User: The target is dihydrofolate reductase from Pseudomonadota: MRNALIVAMSRNHVIGRNNALPWYLPGDLKYFKQATMGKPILMGRKTFDSIGRPLPGRLNLVITRDDQWEAPTGAVAEPSLESAIHRASAQAELDGAGEIMVIGGGQIYDLALPLIDRMYVTLVHDEVDGDAFFPSVDWSEWEEVGREDFQASGNNPYDYSFVVFDRKDRAK

The starting nanobody, numbered sequentially along its chain, is: QLQLVESGGGLVQAGGSMRLSCAASGTSSLYYAGWHRQAPGKQRELVAKIIGDSASYDDSVKGRFTISRDNTKNTVYLQMNSLKVEDTAVYYCAAVARQYDPKEYWGQGTQVTVSS

The two are predicted to dock like this:
Amino acid sequence: MRNALIVAMSRNHVIGRNNALPWYLPGDLKYFKQATMGKPILMGRKTFDSIGRPLPGRLNLVITRDDQWEAPTGAVAEPSLESAIHRASAQAELDGAGEIMVIGGGQIYDLALPLIDRMYVTLVHDEVDGDAFFPSVDWSEWEEVGREDFQASGNNPYDYSFVVFDRKDRAK
Amino acid sequence: QLQLVESGGGLVQAGGSMRLSCAASGTSSLYYAGWHRQAPGKQRELVAKIIGDSASYDDSVKGRFTISRDNTKNTVYLQMNSLKVEDTAVYYCAAVARQYDPKEYWGQGTQVTVSS
């Protein structure tokens, strides 16, 4: 069982503006769906609210301390990251999925990062204004294990890359 | 299921103005909305888009067209000023309801004809 996160960020590490992605990248939206389908997804309340409904085909775990928040059908509220990971891991085992996926936002990424084995990163190759940022990463702990590069085209003004990072073993 | 209906097209003299509307139903909000156009024999091209409160435009319409939206009516607008014969096309509204839902929805289109 692998703990993973998936994130799209700009060169200046922006992941959001006004509770939404500050870009529209159809290729990234398709990649996100393909990478997360059939896997439990873990998110904060603000990220869930920005999505607007549970994403189909995936167990949606929403981390919130608000015990009055009622999860809609298709989502489950968890009081902590640790309880969400426990429930997500149990579900992934039952479904034969190899990993659980943290999908944001910034506070949830920050809490989860010490526990993450793999990062699926979309790098948007520009600086973008935003108010939510990915946490600082010690890149010496991570190895790039996959990369696909794309150029700006049509509706998309940005070059971007899909990059996969694995956490290095302790023996490094 | 999201449905989009464009309206407001028609015949207009060069130099004139026209406002297109795109009414969205089947959702409470839109993540992305865009106006595209297709002239006869040409490829469909993006003209203007809006993400949240940020709008952007193709260079050919910058300064003449304005995209906006009214969230209370769930409607996206394209205000077209200083129209040129080259702006003649079928105009289509496209939208994405949620930021992690890759399904793009399209309207049926509305004809804009600019006469000299």
């Amino acid at each position: 069982m692998r703990n993973a996160l998936i994130v799209a960020m700009s060169r200046n590490h922006v992941i959001g503006r006004n509770n939404a992605l500050p870009w529209y990248l159809p290729g990234d939206l398709k990649y996100f769906k393909q990478a997360t389908m059939g896997k439990p997804i873990l998110m904060g309340r603000k990220t869930f609210d920005s999505i607007g409904r549970p994403l189909p085909g995936r167990l949606n775990l929403v981390i919130t301390r608000d015990d009055q928040w009622e999860a809609p059908t298709g989502a489950v509220a968890e009081p902590s990251l640790e309880s969400a990971i426990h429930r997500a891991s149990a579900q992934a085992e039952l479904d034969g999925a190899g990993e659980i996926m943290v999908i944001g936002g910034g506070q949830i990424y920050d809490l989860a990062l010490p526990l993450i084995d793999r990062m699926y990163v979309t790098l948007v190759h520009d600086e973008v204004d935003g108010d939510a940022f990915f946490p600082s990463v010690d890149w010496s702990e991570w190895e790039e294990v996959g990369r696909e590069d794309f150029q700006a085209s049509g509706n998309n003004p940005y070059d971007y890359s899909f990059v996969v990072f694995d956490r290095k073993d302790r023996a490094k | 299921q999201l449905q989009l209906v464009e309206s407001g097209g028609g015949l207009v003299q060069a130099g004139g103005s026209m406002r297109l509307s795109c009414a969205a139903s089947g959702t409470s909000s839109l993540y992305y909305a865009g106006w595209h156009r297709q002239a006869p024999g040409k490829q469909r091209e993006l003209v203007a888009k809006i993400i949240g409160d940020s709008a952007s435009y193709d260079d050919s319409v910058k300064g003449r067209f304005t995209i906006s939206r009214d969230n209370t009516k769930n409607t996206v607008y394209l205000q077209m000023n200083s129209l040129k014969v080259e702006d003649t096309a079928v105009y289509y509204c496209a939208a994405v309801a949620r930021q992690y839902d890759p399904k793009e929805y399209w309207g049926q289109g509305t004809q804009v004809t600019v006469s000299s």

All structures and effects on binding here are computed predictions, not measurements.

What does Gln99Met + Pro102Asp do in the binder's CDR3?

Advisor: This mutant is predicted to be advantageous and becomes the baseline. Gln99 hydrogen-bonds to target Ser50 and the Leu21 backbone. Methionine gives up those bonds but lies against target Ala20, Leu21, Ser50 and Ile51, a largely nonpolar patch. Pro102 rests on target Leu29 and Lys33, whereas aspartate forms a salt bridge with that lysine. Better packing, charge pairing or both could explain the gain.

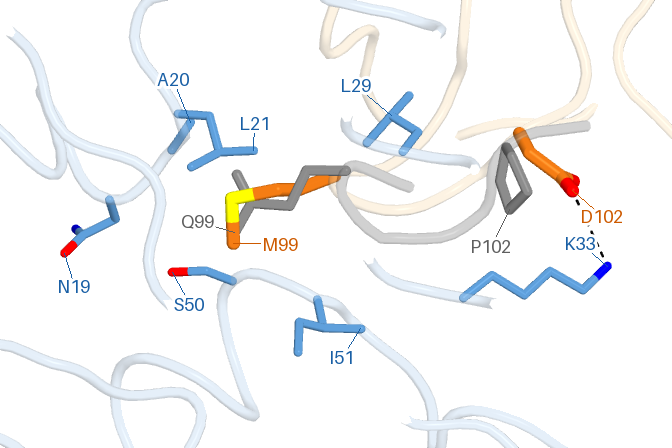
Gln99Met + Pro102Asp near target Leu21, Lys33 and Ile51, with old side chains gray, new ones orange and target residues blue. Only one of the repeated predictions is pictured each time, with dashes for its possible hydrogen bonds; the text goes by what most predictions agree on, which may be fewer bonds.

User: What about Tyr32Met + Asp101Tyr?

Advisor: The pair is predicted to be highly damaging. In the baseline, CDR1's Tyr32 touches target Tyr24, and CDR3's Asp101 forms a salt bridge with target Arg53. The mutant cannot be placed reliably on the target, perhaps because it loses both an aromatic contact and a charge pair.

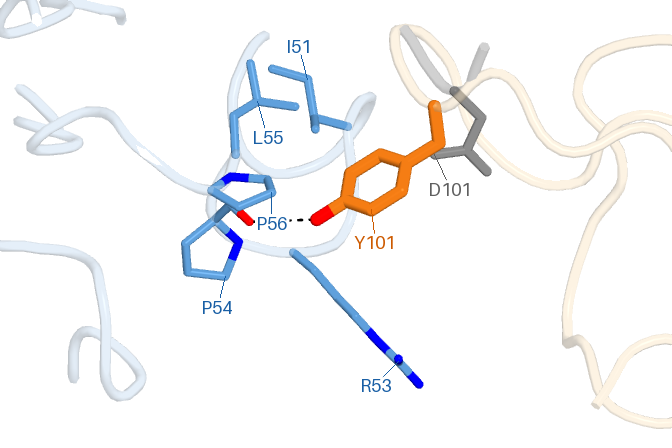
Asp101Tyr beside target Ile51, Arg53 and Leu55.

User: And Tyr31Asp + Arg98Tyr?

Advisor: This is predicted to be severely damaging, with no dependable binding mode. CDR1's Tyr31 contacts target Ala20 and Leu21 and hydrogen-bonds to the Trp23 backbone, which a short, charged aspartate probably cannot reproduce. CDR3's Arg98 sits against target Arg53. This mutant alone cannot separate the two effects.

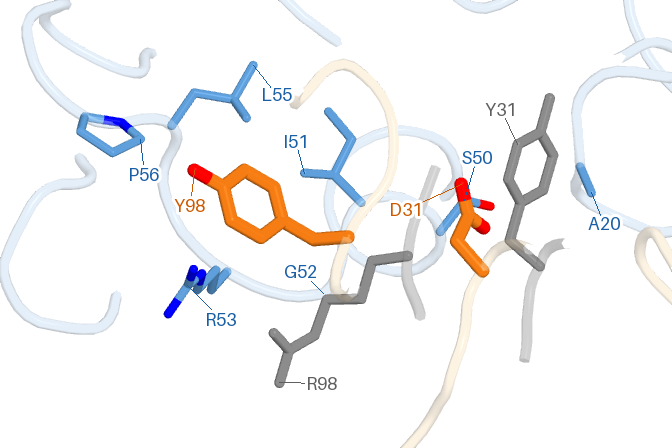
Tyr31Asp + Arg98Tyr with target Ala20, Gly52 and Arg53.

User: How does Ser28Ile + Ile51Val + Arg98Tyr fare?

Advisor: It is predicted to be advantageous, and all three replacements enter the baseline. Tyr98 lies along target Ile51, Gly52 and Arg53, plausibly relieving repulsion between the two arginines. In CDR2, the smaller Val51 keeps target Trp23 but loses Pro22 and Tyr24. Binder position 28 makes no consistent contact either way. Elsewhere, binder Lys49 gains a hydrogen bond to the target's Asn155 backbone. No replacement earns sole credit, but Tyr31Asp now looks the likelier culprit in the previous mutant.

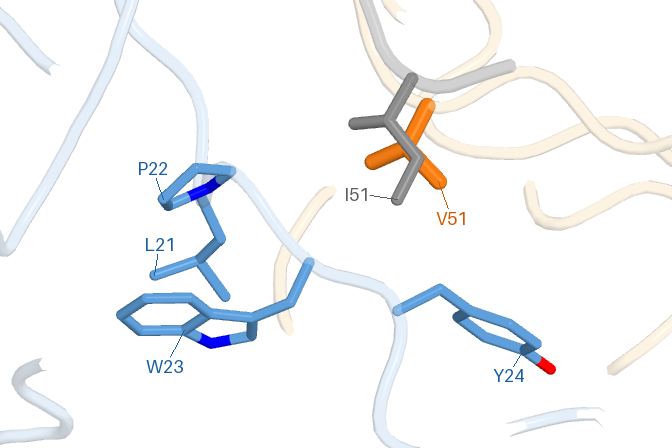
Binder Ile51Val beside target Pro22, Trp23 and Tyr24.

User: What happens with Tyr31Leu + Lys49Asn + Val51Lys?

Advisor: A strongly damaging effect is predicted, and no credible complex emerges. Leucine lacks the hydroxyl of Tyr31, asparagine may be too short to reach target Asn155, and lysine puts a charge where valine meets target Trp23. Any of these could contribute.

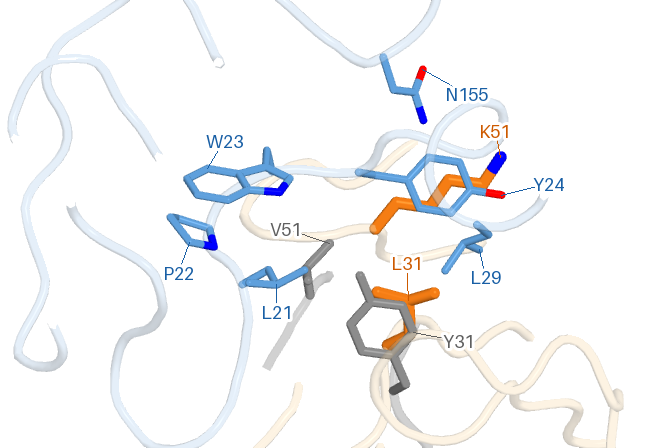
Tyr31Leu + Val51Lys near target Leu21, Trp23 and Tyr24.

User: And Tyr31Leu + Tyr32Arg + Met99Val?

Advisor: These too are predicted to be highly damaging. Both CDR1 rings that meet target Tyr24 disappear, and valine probably cannot span the patch that Met99 covers. The binder's placement is too uncertain to describe new contacts.

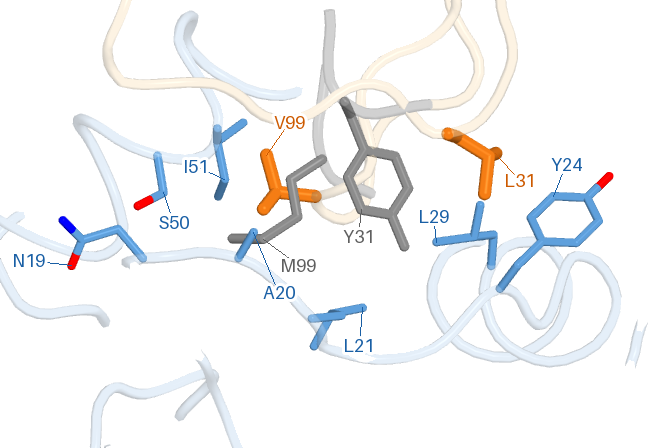
Tyr31Leu + Met99Val with target Leu21, Tyr24 and Ile51.

User: What does Ser54Glu + Asp102Gly do?

Advisor: It is predicted to be very damaging. In CDR2, Ser54 only grazes target Arg17, and glutamate gains a salt bridge there. Gly102, however, loses the bridge to target Lys33 and most of the contact with Leu29. That loss, or a more flexible CDR3, may outweigh the new charge pair.

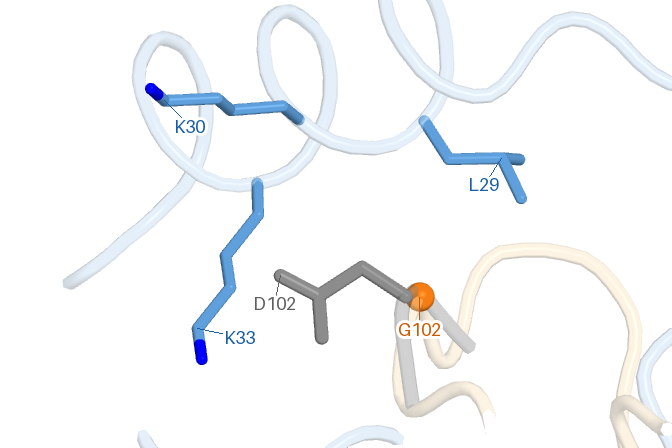
Asp102Gly beside target Leu29, Lys30 and Lys33.

User: How about Tyr98Trp + Met99Leu?

Advisor: The prediction is strongly damaging. Trp98 touches the same target residues as tyrosine, but Leu99 loses target Ala20, and neighboring Tyr100 loses target Leu21. Branched leucine may fit less well than flexible methionine, or the larger ring may shift the loop.

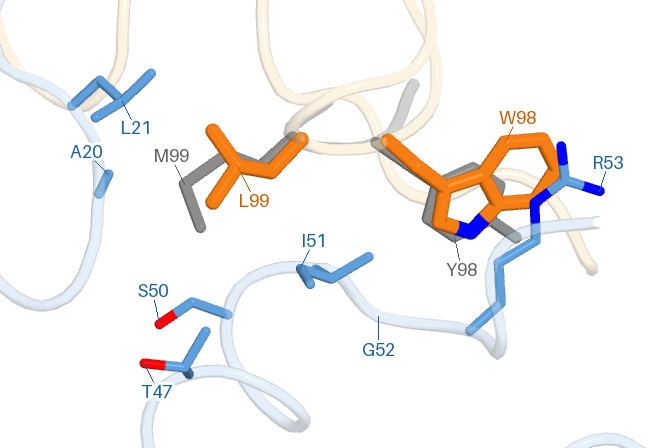
Tyr98Trp + Met99Leu near target Ala20, Leu21 and Arg53.

User: What follows from Tyr32His + Tyr100Arg?

Advisor: This mutant is predicted to be severely damaging and has no reliable placement. CDR3's Tyr100 normally nestles among target Leu21, Phe32, Ile51 and Leu55, a hydrophobic pocket that probably disfavors charged arginine. Histidine also offers target Tyr24 a smaller, more polar ring.

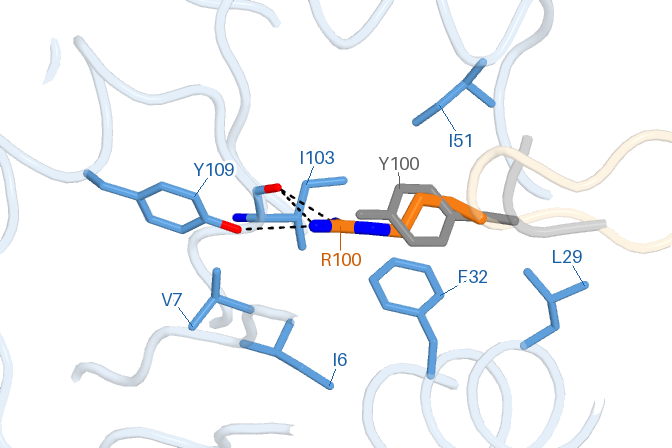
Tyr100Arg with target Leu29, Phe32 and Ile51.

User: And Tyr32Met + Met99Asn + Tyr100Asp?

Advisor: Together they are predicted to be highly damaging, leaving the complex uncertain. Asparagine and aspartate would face nonpolar surfaces with little to repay the cost of shedding water, and Met32 removes the ring beside target Tyr24.

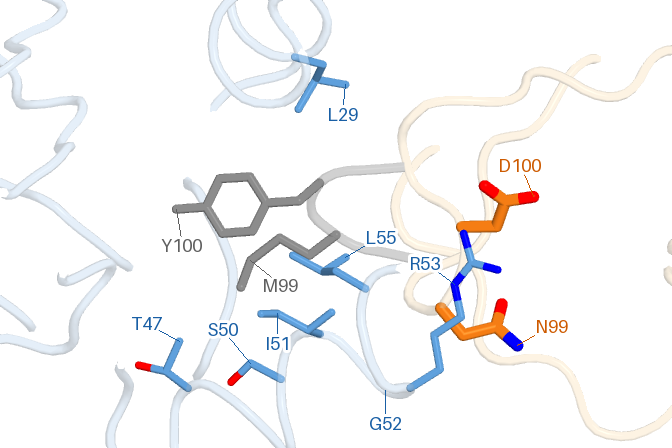
Met99Asn + Tyr100Asp, overlaid on the baseline pose, near target Ser50, Ile51 and Leu55.

User: What about Lys49Ala + Tyr98Asp?

Advisor: That is predicted to be damaging, though less severely. Ala49 loses the hydrogen bond to target Asn155, while Asp98 trades the ring's packing for a salt bridge with target Arg53. Other polar contacts appear, including binder Asp101 with target Lys33, but Met99 loses target Ile51 and Tyr100 loses target Leu21. The added charge pairs apparently do not cover the losses.

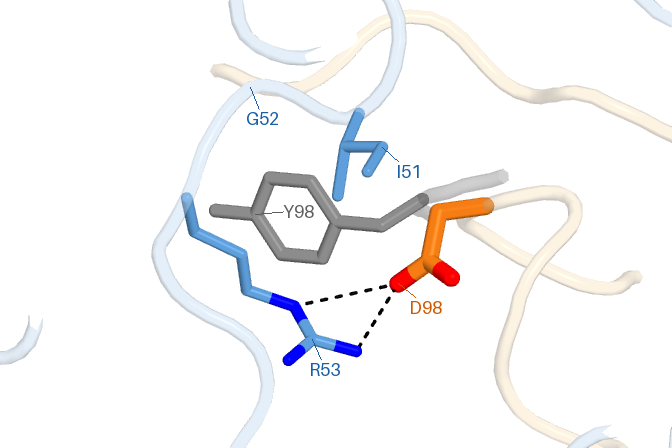
Tyr98Asp beside target Ile51, Gly52 and Arg53.

User: How does Val51Tyr + Asp53Tyr + Tyr100Phe turn out?

Advisor: It is predicted to be very damaging, with no trustworthy arrangement of the chains. CDR2's Asp53 normally forms a salt bridge with target Arg17 and a hydrogen bond with Asn18. Tyrosine removes that charge, and Tyr51 may crowd target Trp23. Phe100 lacks only a hydroxyl, whose importance is not isolated here.

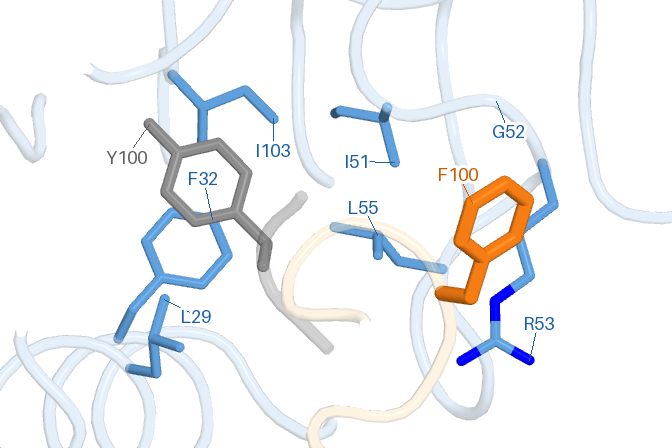
Tyr100Phe, overlaid on the baseline pose, near target Phe32, Ile51 and Leu55.

User: And Asp53Pro + Tyr100Met?

Advisor: Again the predicted effect is strongly damaging, and the binding mode is unresolved. Proline removes the charge facing target Arg17 and may distort CDR2, while methionine, though hydrophobic, lacks tyrosine's flat ring.

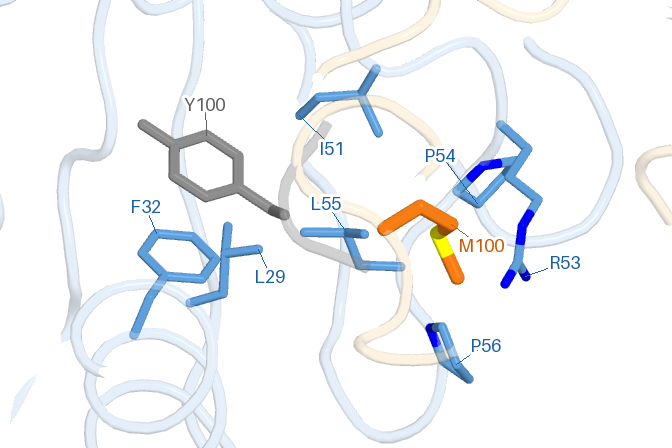
Tyr100Met with target Phe32, Ile51 and Leu55.

User: What does Asp102Gln + Glu104Tyr do?

Advisor: This CDR3 pair is predicted to be highly damaging. Neutral glutamine cannot form the salt bridge with target Lys33, and bulky tyrosine may not preserve Glu104's hydrogen bond to target Tyr24. No dependable structure shows what they touch instead.

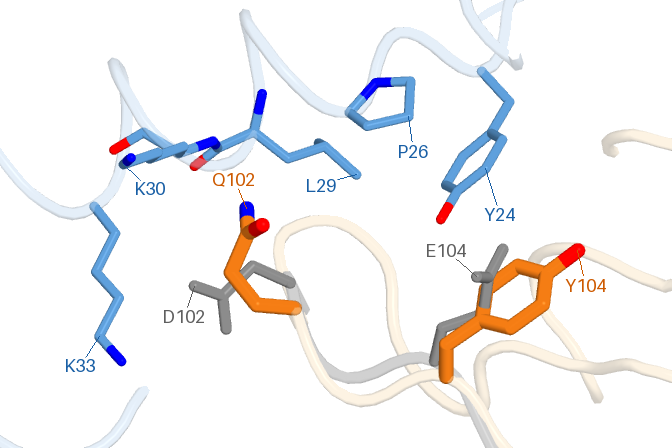
Asp102Gln + Glu104Tyr near target Tyr24, Leu29 and Lys33.

User: How about Asp53Gln + Tyr100Ile + Asp101Gln?

Advisor: The combination is predicted to be severely damaging and yields no convincing complex. Target Arg17 and Arg53 both lose acidic partners, and isoleucine probably fills the hydrophobic pocket less well than tyrosine.

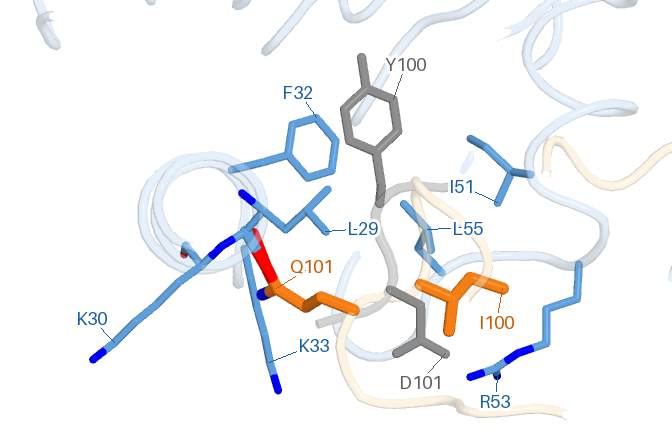
Tyr100Ile + Asp101Gln with target Phe32, Arg53 and Leu55.

User: And Ser54Thr + Lys103Glu?

Advisor: This mutant is predicted to be advantageous and becomes the baseline. Thr54, like serine, only brushes target Arg17, and CDR3 position 103 has no consistent target contact before or after. The contacts do not explain the gain.

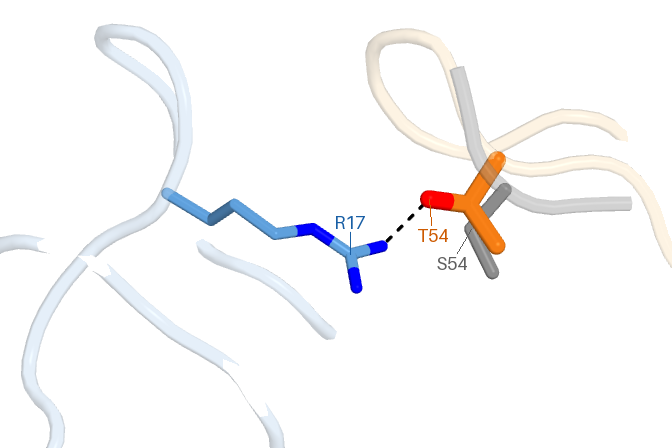
Ser54Thr beside target Arg17.

User: Which design is best overall, and what does this target want?

Advisor: The best carries Ser28Ile + Ile51Val + Ser54Thr + Arg98Tyr + Gln99Met + Pro102Asp + Lys103Glu. The set is predicted to be highly advantageous over the start, with moderate confidence in the modelled interface.

Its sequence is: QLQLVESGGGLVQAGGSMRLSCAASGTISLYYAGWHRQAPGKQRELVAKIVGDTASYDDSVKGRFTISRDNTKNTVYLQMNSLKVEDTAVYYCAAVAYMYDDEEYWGQGTQVTVSS

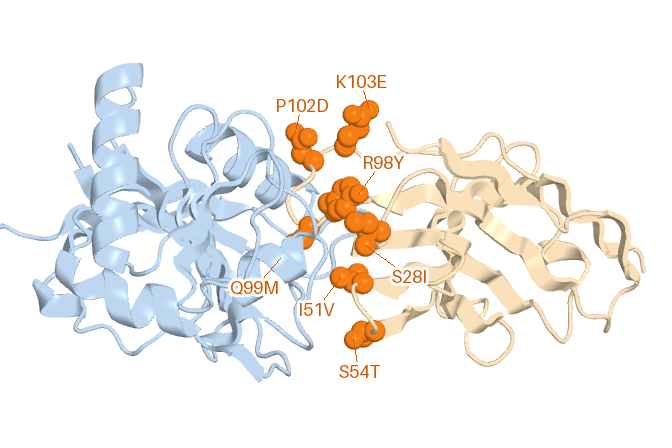
The final complex, with the target pale blue, the binder pale orange and side chains that differ from the start as orange spheres.

The predictions favor a CDR3 that combines hydrophobic packing with acidic side chains. Tyr98 lies against target Gly52 and Arg53, flexible Met99 spans target Ala20, Leu21, Ser50 and Ile51, and Tyr100 occupies the pocket beside target Phe32 and Leu55. Binder Asp101 and Asp102 pair with target Arg53 and Lys33, respectively, while Glu104 hydrogen-bonds to target Tyr24.

Outside CDR3, they favor aromatic Tyr31 and Tyr32 and a compact nonpolar residue at binder position 51 around target Trp23 and Tyr24, with Lys49 reaching the target's Asn155 backbone.

They disfavor replacing the tyrosines at binder positions 31, 32 and 100, putting charges on nonpolar patches, and removing the interface's acidic residues. Every mutant combines replacements, so each preference for a single position remains an inference.